The target, a LysR family transcriptional regulator from Pseudomonadota: MLEGVTLNQLRTSIAAVDEGSFSAAGRKLRRARSVVSQTLANLEAQLGVKLFDRSARYPRLTEEGRSLLADARAVADHIDGFKARARAMKEGLEPELAKVLRAKW

The starting binder, a nanobody (VHH): QVQLVESGGGLVQAGGSLRLSCAASGRTSYIISMGWFRQAPGKEREIVGAIIWKSGKTYYADSVRGRVTISRDYAQNTVYLQMNSLKPEDTAVYYCAASEPFGVIGELDQDEIDYWGQGTQVTVSS

Co-folded model of the target and the binder:
Amino acid sequence: MLEGVTLNQLRTSIAAVDEGSFSAAGRKLRRARSVVSQTLANLEAQLGVKLFDRSARYPRLTEEGRSLLADARAVADHIDGFKARARAMKEGLEPELAKVLRAKW
Amino acid sequence: QVQLVESGGGLVQAGGSLRLSCAASGRTSYIISMGWFRQAPGKEREIVGAIIWKSGKTYYADSVRGRVTISRDYAQNTVYLQMNSLKPEDTAVYYCAASEPFGVIGELDQDEIDYWGQGTQVTVSS
Repeated sequence: MLEGVTLNQLRTSIAAVDEGSFSAAGRKLRRARSVVSQTLANLEAQLGVKLFDRSARYPRLTEEGRSLLADARAVADHIDGFKARARAMKEGLEPELAKVLRAKW
Repeated sequence: QVQLVESGGGLVQAGGSLRLSCAASGRTSYIISMGWFRQAPGKEREIVGAIIWKSGKTYYADSVRGRVTISRDYAQNTVYLQMNSLKPEDTAVYYCAASEPFGVIGELDQDEIDYWGQGTQVTVSS
């Protein structure tokens, strides 16, 4: 089951790709590299799929990792949209637009 | 499998500028970083600079810092090396490189770098 997958795990996986290394992802997220690596390993355990091939000195994306990270980014984008709609409602900007966007979901 | 095609090399006067291009094709969705290396006659191949593909964050060797800029065209899968204030010691064969392993390409062992272009000659006359 995927109920254990967290947004923190998804954002950590996205940061690893966007920053190009687990260490750089850690600096962006203010976490040690070991915490980043463990977070990603926990995500893989929850998904039942290896996203990273660690058999060589440097990790590489698996085919599943490349595909599922595209999905992870789409999820994160939708969460950002959700937050933006909530902010617009709080600030009183275009409440009718916020209602229309919410209804589509 | 990724192919790298470099262009833009040539002869230039000291103090001049030159822009190198490297177009990537094939299985590019696995590329984490790209970069430029150079090899002067009788010397070992050395990093010039690197770019993390997704973020666009760049890194430069001290020997060229302030004189070069790496950029990319995300839609065209192309990376550029803009070189300014060129010196005769910049004369070298310049290689485009791309890697799938996580890490900045200039910090990887060179034998871990997956893809290399054939190189383009840059000659800076005094």

The site included the target's Ala16 to Phe22, a loop spanning Phe52 to Thr62, and helical Glu63 and Arg66. In the binder's CDR3, Phe102 sat in a largely hydrophobic pocket, while Glu100, Asp109 and Asp114 paired with target Arg57 or Arg60. CDR2 lay against target Asp18 and Glu19, and CDR1 against Glu63 and Arg66.

All structures and binding changes here were computed by a model, not measured. Numbering is sequential along each chain, not an antibody scheme. Every replacement was in the binder, and "the parent" means the best design at that point.

## Variant 1: E100A+F102K

With E100A+F102K installed, the binder was predicted to be far inferior. Glu100 had formed a salt bridge with target Arg60, and Phe102 had filled the pocket around target Phe22, Phe52 and Pro59. The variant could not be placed reliably. Burying a charge while removing a salt bridge was plausibly costly, but the two effects were not separated.

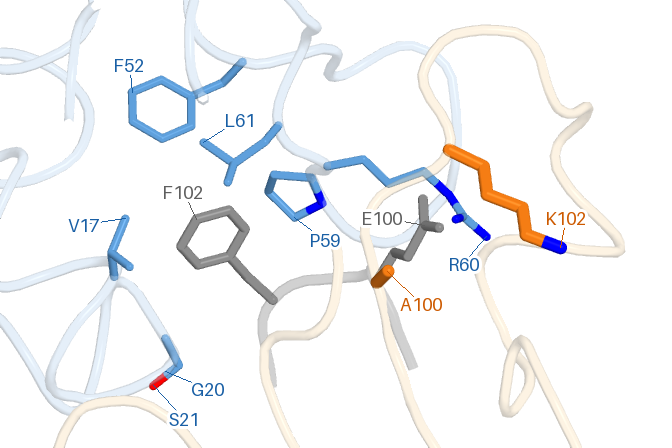
E100A+F102K laid onto the parent's pose, with old side chains gray, new ones orange, and target residues including Phe52, Pro59 and Arg60 blue. Here and below, any dashes link polar atoms that lie close in one sampled model; the text follows the consensus of the predictions, so the two can differ.

## Variant 2: F102I

Under F102I, the modelled interface became neither stronger nor weaker, and the parent stayed. Isoleucine reached less of the pocket but kept target Phe52, Pro59 and the backbone hydrogen bond to Pro59. Elsewhere some packing was lost, while binder Tyr30 gained a hydrogen bond to target Glu63. An aromatic ring was apparently optional here.

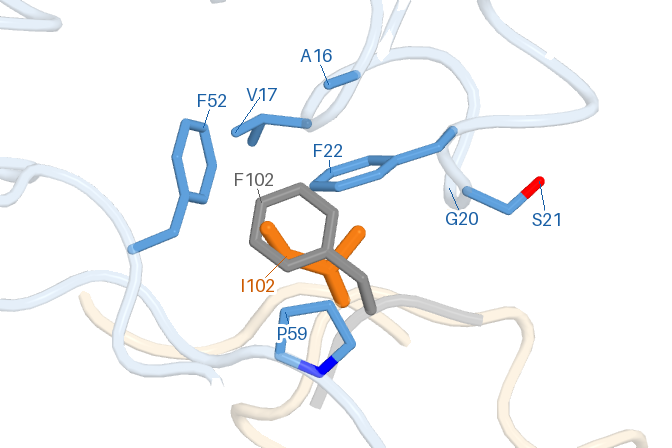
F102I among target Gly20, Phe22, Phe52 and Pro59.

## Variant 3: S55E

With S55E in place, predicted engagement of the target was far worse than the parent's. Ser55 in CDR2 had hydrogen-bonded to the backbone of target Asp18. No dependable pose emerged for the glutamate, so repulsion from target Asp18 and Glu19 is only an inference.

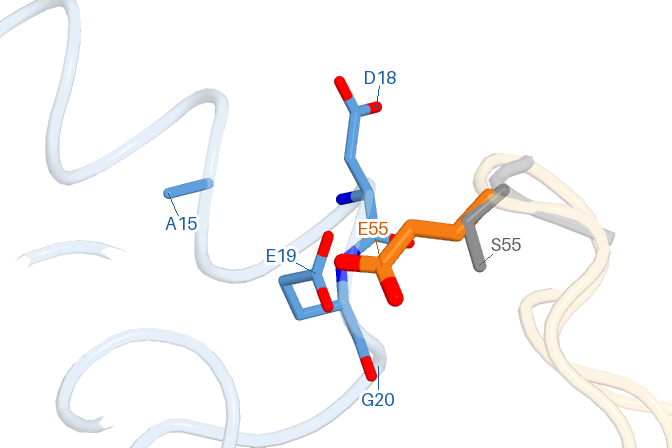
S55E laid onto the parent's pose beside target Asp18 and Glu19.

## Variant 4: F102L+G103W

F102L+G103W gave an inferior binder in the prediction. Leu102 still occupied the pocket, though without phenylalanine's contacts to target Val17, Arg60 and Leu61. Trp103 kept the backbone bond to target Gly20 and leaned on target Tyr58, which binder Leu108 no longer touched. The indole may simply have traded one contact for another, but neither replacement could be blamed alone.

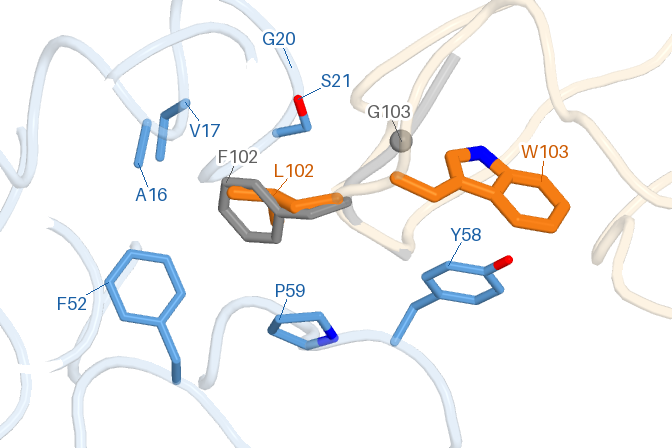
F102L+G103W with target Gly20, Phe52, Tyr58 and Pro59.

## Variant 5: S55K

Under S55K, the computed interface was about as strong as before, so serine stayed. Lysine exchanged the hydrogen bond to target Asp18 for packing on that residue and a salt bridge with target Glu19, but also approached target Lys28. Attraction and repulsion may have cancelled. Compared with S55E, this suggested that charge mattered more than length here.

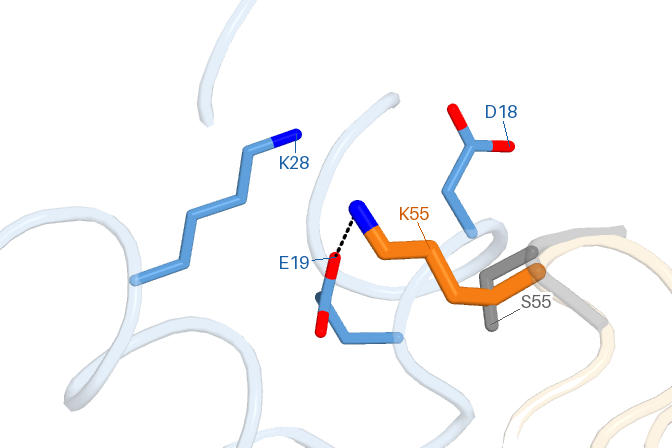
S55K near target Asp18, Glu19 and Lys28.

## Variant 6: P101L

With P101L in place, the target was engaged better in the model, and this variant became the parent. Leucine lay against target Tyr58 and Arg60, just as proline had. In CDR2, Ile52 took over from Lys54 in touching target Asp18. The unchanged partners at 101 left the gain unexplained, though leucine may have covered them better or let CDR3 relax.

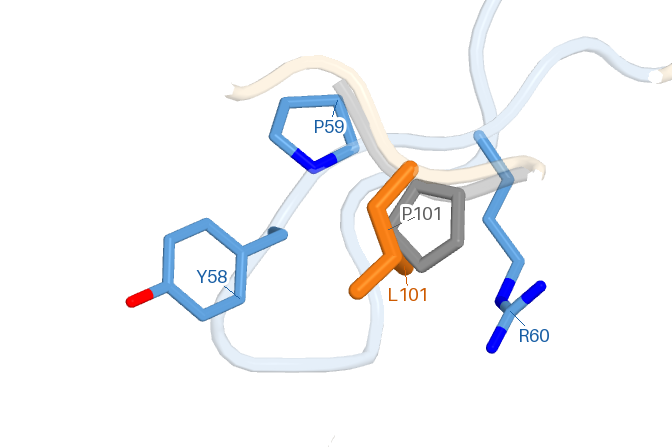
P101L against target Tyr58, Pro59 and Arg60.

## Variant 7: Y59W+L108D+E112D

With Y59W+L108D+E112D installed, the binder was expected to be much poorer. Binder Tyr59 had only grazed target Glu19, and tryptophan found no lasting partner. Asp112 still met target Tyr58, but Asp108 lost the contact leucine had made with that ring. Trading hydrophobic packing for a carboxylate was a plausible cost, though it was not tested alone.

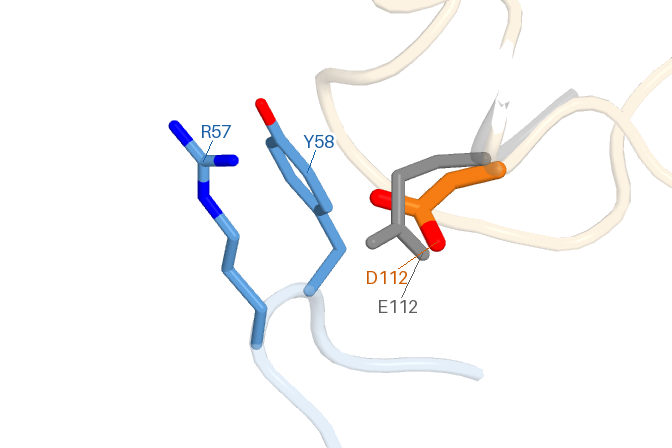
E112D beside target Arg57 and Tyr58.

## Variant 8: F102I+E107D

Under F102I+E107D, the predicted interface became stronger, and both replacements were carried forward. Ile102 gave up target Ala16, Val17 and Leu61 but held Phe22, Phe52 and Pro59. Where binder Glu107 had hardly reached target Tyr58, Asp107 made a backbone-mediated hydrogen bond with it. F102I alone had been neutral, which hinted at a role for Asp107, but that comparison predated Leu101.

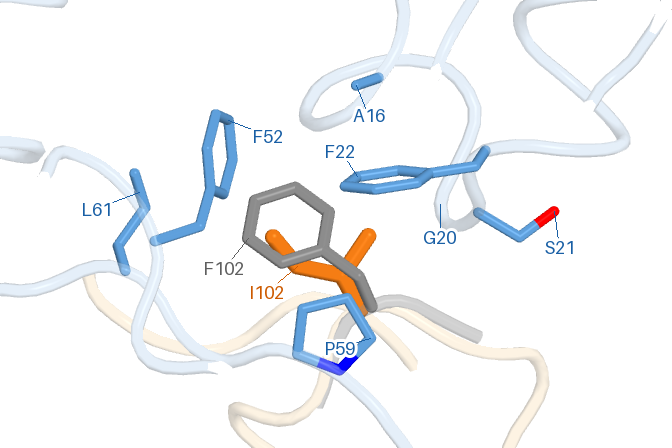
F102I surrounded by target Ser21, Phe22, Phe52 and Pro59.

## Variant 9: Y30F+K54S+G103R

With Y30F+K54S+G103R in place, modelled engagement improved, making this the new parent. Phe30 touched target Glu63 as well as Arg66. Ser54 hydrogen-bonded to target Asp18 and removed a positive charge from beside target Arg73. Arg103 kept the backbone bond to target Gly20 and added packing on Tyr58, while binder Val104 gained its own backbone bond to Gly20. Binder Asp107 lost its hydrogen bond. Any of the three replacements could have contributed.

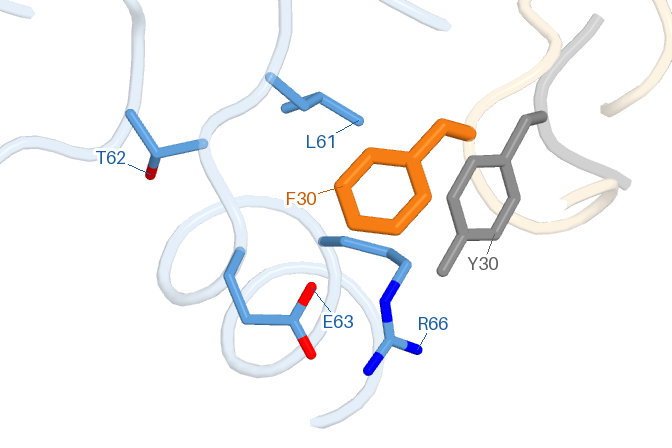
Y30F next to target Glu63 and Arg66.

## Variant 10: F30E+I32M+I102P

F30E+I32M+I102P produced a far inferior binder by prediction. In the parent, Phe30 had rested on target Glu63 and Arg66, Ile32 on target Val17, and Ile102 in the pocket. The variant had no trustworthy pose. Proline lacks an amide hydrogen and may have disrupted the backbone pairing with target Pro59, while Glu30 may have been repelled by target Glu63.

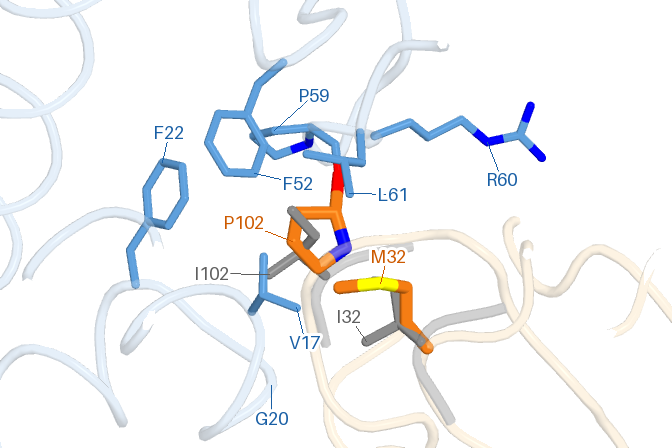
I32M+I102P with target Val17, Phe22, Phe52 and Pro59.

## Variant 11: R103F

Under R103F, the computed interface became weaker. Phenylalanine preserved both the backbone bond to target Gly20 and the packing on Tyr58, so the contacts did not explain the drop. Arginine's flexibility, or its charge within an acidic CDR3, may have suited the position better than a rigid ring.

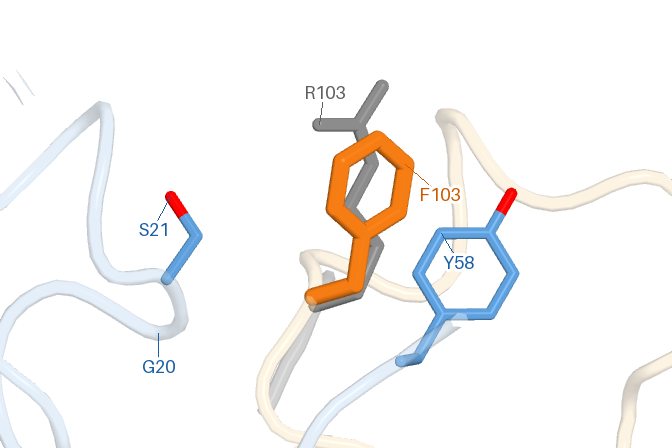
R103F near target Gly20, Ser21 and Tyr58.

## Variant 12: R103G

With R103G in place, the target was predicted to be engaged far worse. Glycine kept the bond to target Gly20 but had no side chain to offer Tyr58. Next door, binder Ile102 lost target Ser21 and Phe22. This reversion isolated Arg103 as important in this parent, perhaps because it also helped seat its neighbour in the pocket.

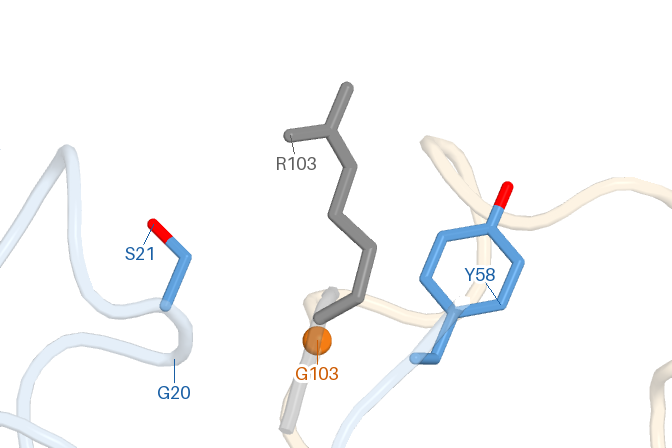
R103G with target Gly20, Ser21 and Tyr58.

## Variant 13: I32Y+S55G+L101Y

With I32Y+S55G+L101Y installed, the binder proved far inferior in the model. Tyr32 added hydrogen bonds to the backbone of target Val17 and Gly20, and Tyr101 extended to target Ala56. However, Gly55 lost serine's bond to target Asp18, and binder Ile52 came away from target Asp18, Glu19 and Gly20. The new contacts apparently could not make up for a loosened CDR2.

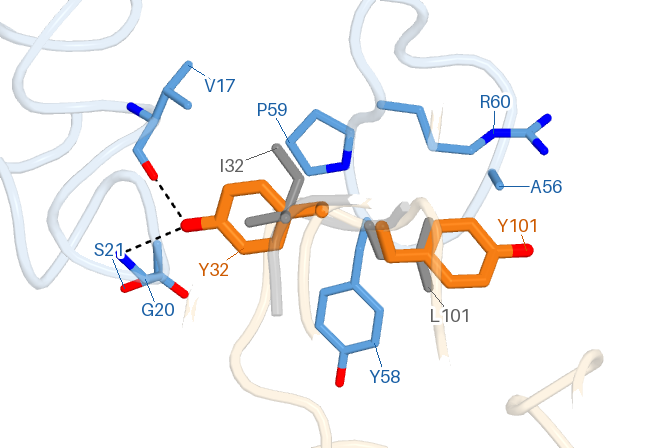
I32Y+L101Y among target Val17, Gly20, Ala56, Tyr58 and Arg60.

## Variant 14: R103W+V104T

Under R103W+V104T, the interface was expected to become much weaker. Both parent residues had made backbone bonds to target Gly20, and the variant could not be positioned with confidence. A bulky indole beside a more polar residue may have disturbed that pairing, though their shares of the loss remained unknown.

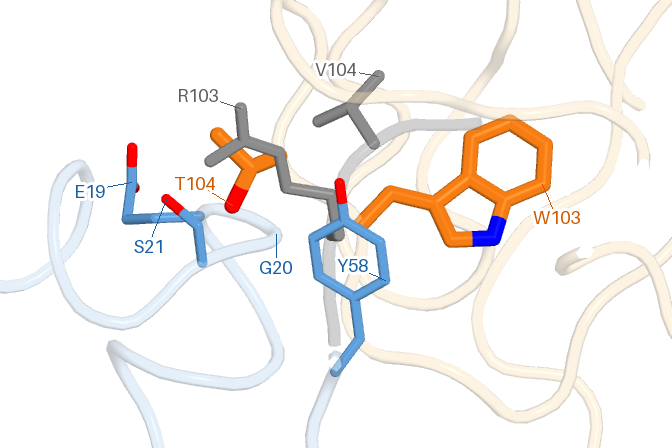
R103W+V104T beside target Glu19, Gly20 and Tyr58.

## Variant 15: F30N+R103S

With F30N+R103S in place, computed engagement fell below the parent's. Asn30 hydrogen-bonded to target Arg66 but no longer reached Glu63. Ser103 retained arginine's partners, yet binder Ile102 lost target Phe22, and binder Val104 stopped packing against target Gly20. This echoed R103G and suggested that a small residue at 103 supported the loop less well, although F30N may also have cost something.

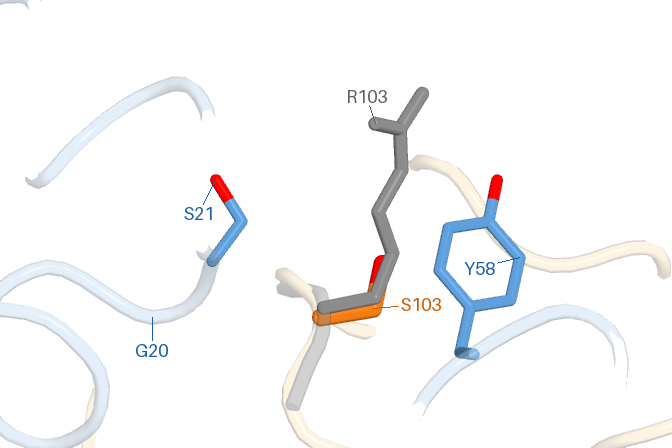
R103S next to target Gly20, Ser21 and Tyr58.

## Variant 16: S29E+K57H+I102Y

With S29E+K57H+I102Y installed, the prediction was for a far poorer binder. Glu29 touched target Arg66 as serine had, while His57 lost lysine's salt bridge to target Glu19. Tyr102 reached the same pocket residues as the original phenylalanine, but binder Val104 lost its hold on target Gly20. The missing salt bridge, a buried hydroxyl or a shifted loop could each have outweighed gains such as binder Arg27 pairing with target Glu63.

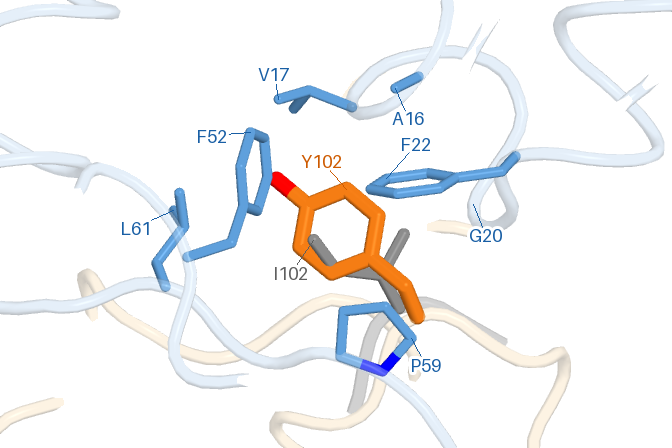
I102Y among target Ala16, Val17, Phe22, Phe52 and Leu61.

## The resulting design

The best design overall was variant 9, carrying Y30F+K54S+P101L+F102I+G103R+E107D. It was predicted to bind far better than the start, with a confidently modelled interface.

Its sequence: QVQLVESGGGLVQAGGSLRLSCAASGRTSFIISMGWFRQAPGKEREIVGAIIWSSGKTYYADSVRGRVTISRDYAQNTVYLQMNSLKPEDTAVYYCAASELIRVIGDLDQDEIDYWGQGTQVTVSS

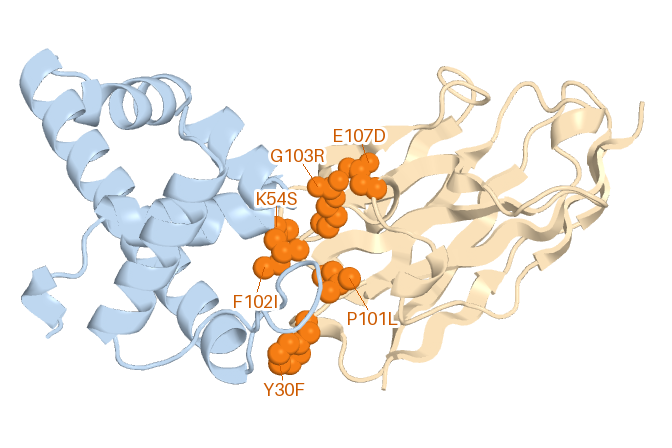
The whole final complex, with the target pale blue, the binder pale orange, and side chains that differ from the start as orange spheres.

The predictions favored an interface built on binder positions 101 to 104, with their backbone bonded to target Pro59 and Gly20. Position 102 suited a hydrophobic side chain, isoleucine or phenylalanine, in the pocket at target Phe22 and Phe52. Against target Tyr58, leucine beat proline at 101, and arginine beat phenylalanine and glycine at 103. The best design also kept Leu108 on that ring, and acidic residues at 100, 109, 112 and 114 facing target Arg57 and Arg60.

In CDR2, the favored arrangement was Ile52 for packing, serines at 54 and 55 bonded to target Asp18, and Lys57 paired with target Glu19. In CDR1, it was an aromatic residue at 30 across target Glu63 and Arg66.

The clearest things to avoid in the binder were glutamate at 55 and giving up Arg103. With less certainty, since they came in combinations, the predictions also disfavored lysine, proline or tyrosine at 102, tryptophan at 103, aspartate at 108, and gaining new contacts at the expense of CDR2's hold on target Asp18 to Gly20.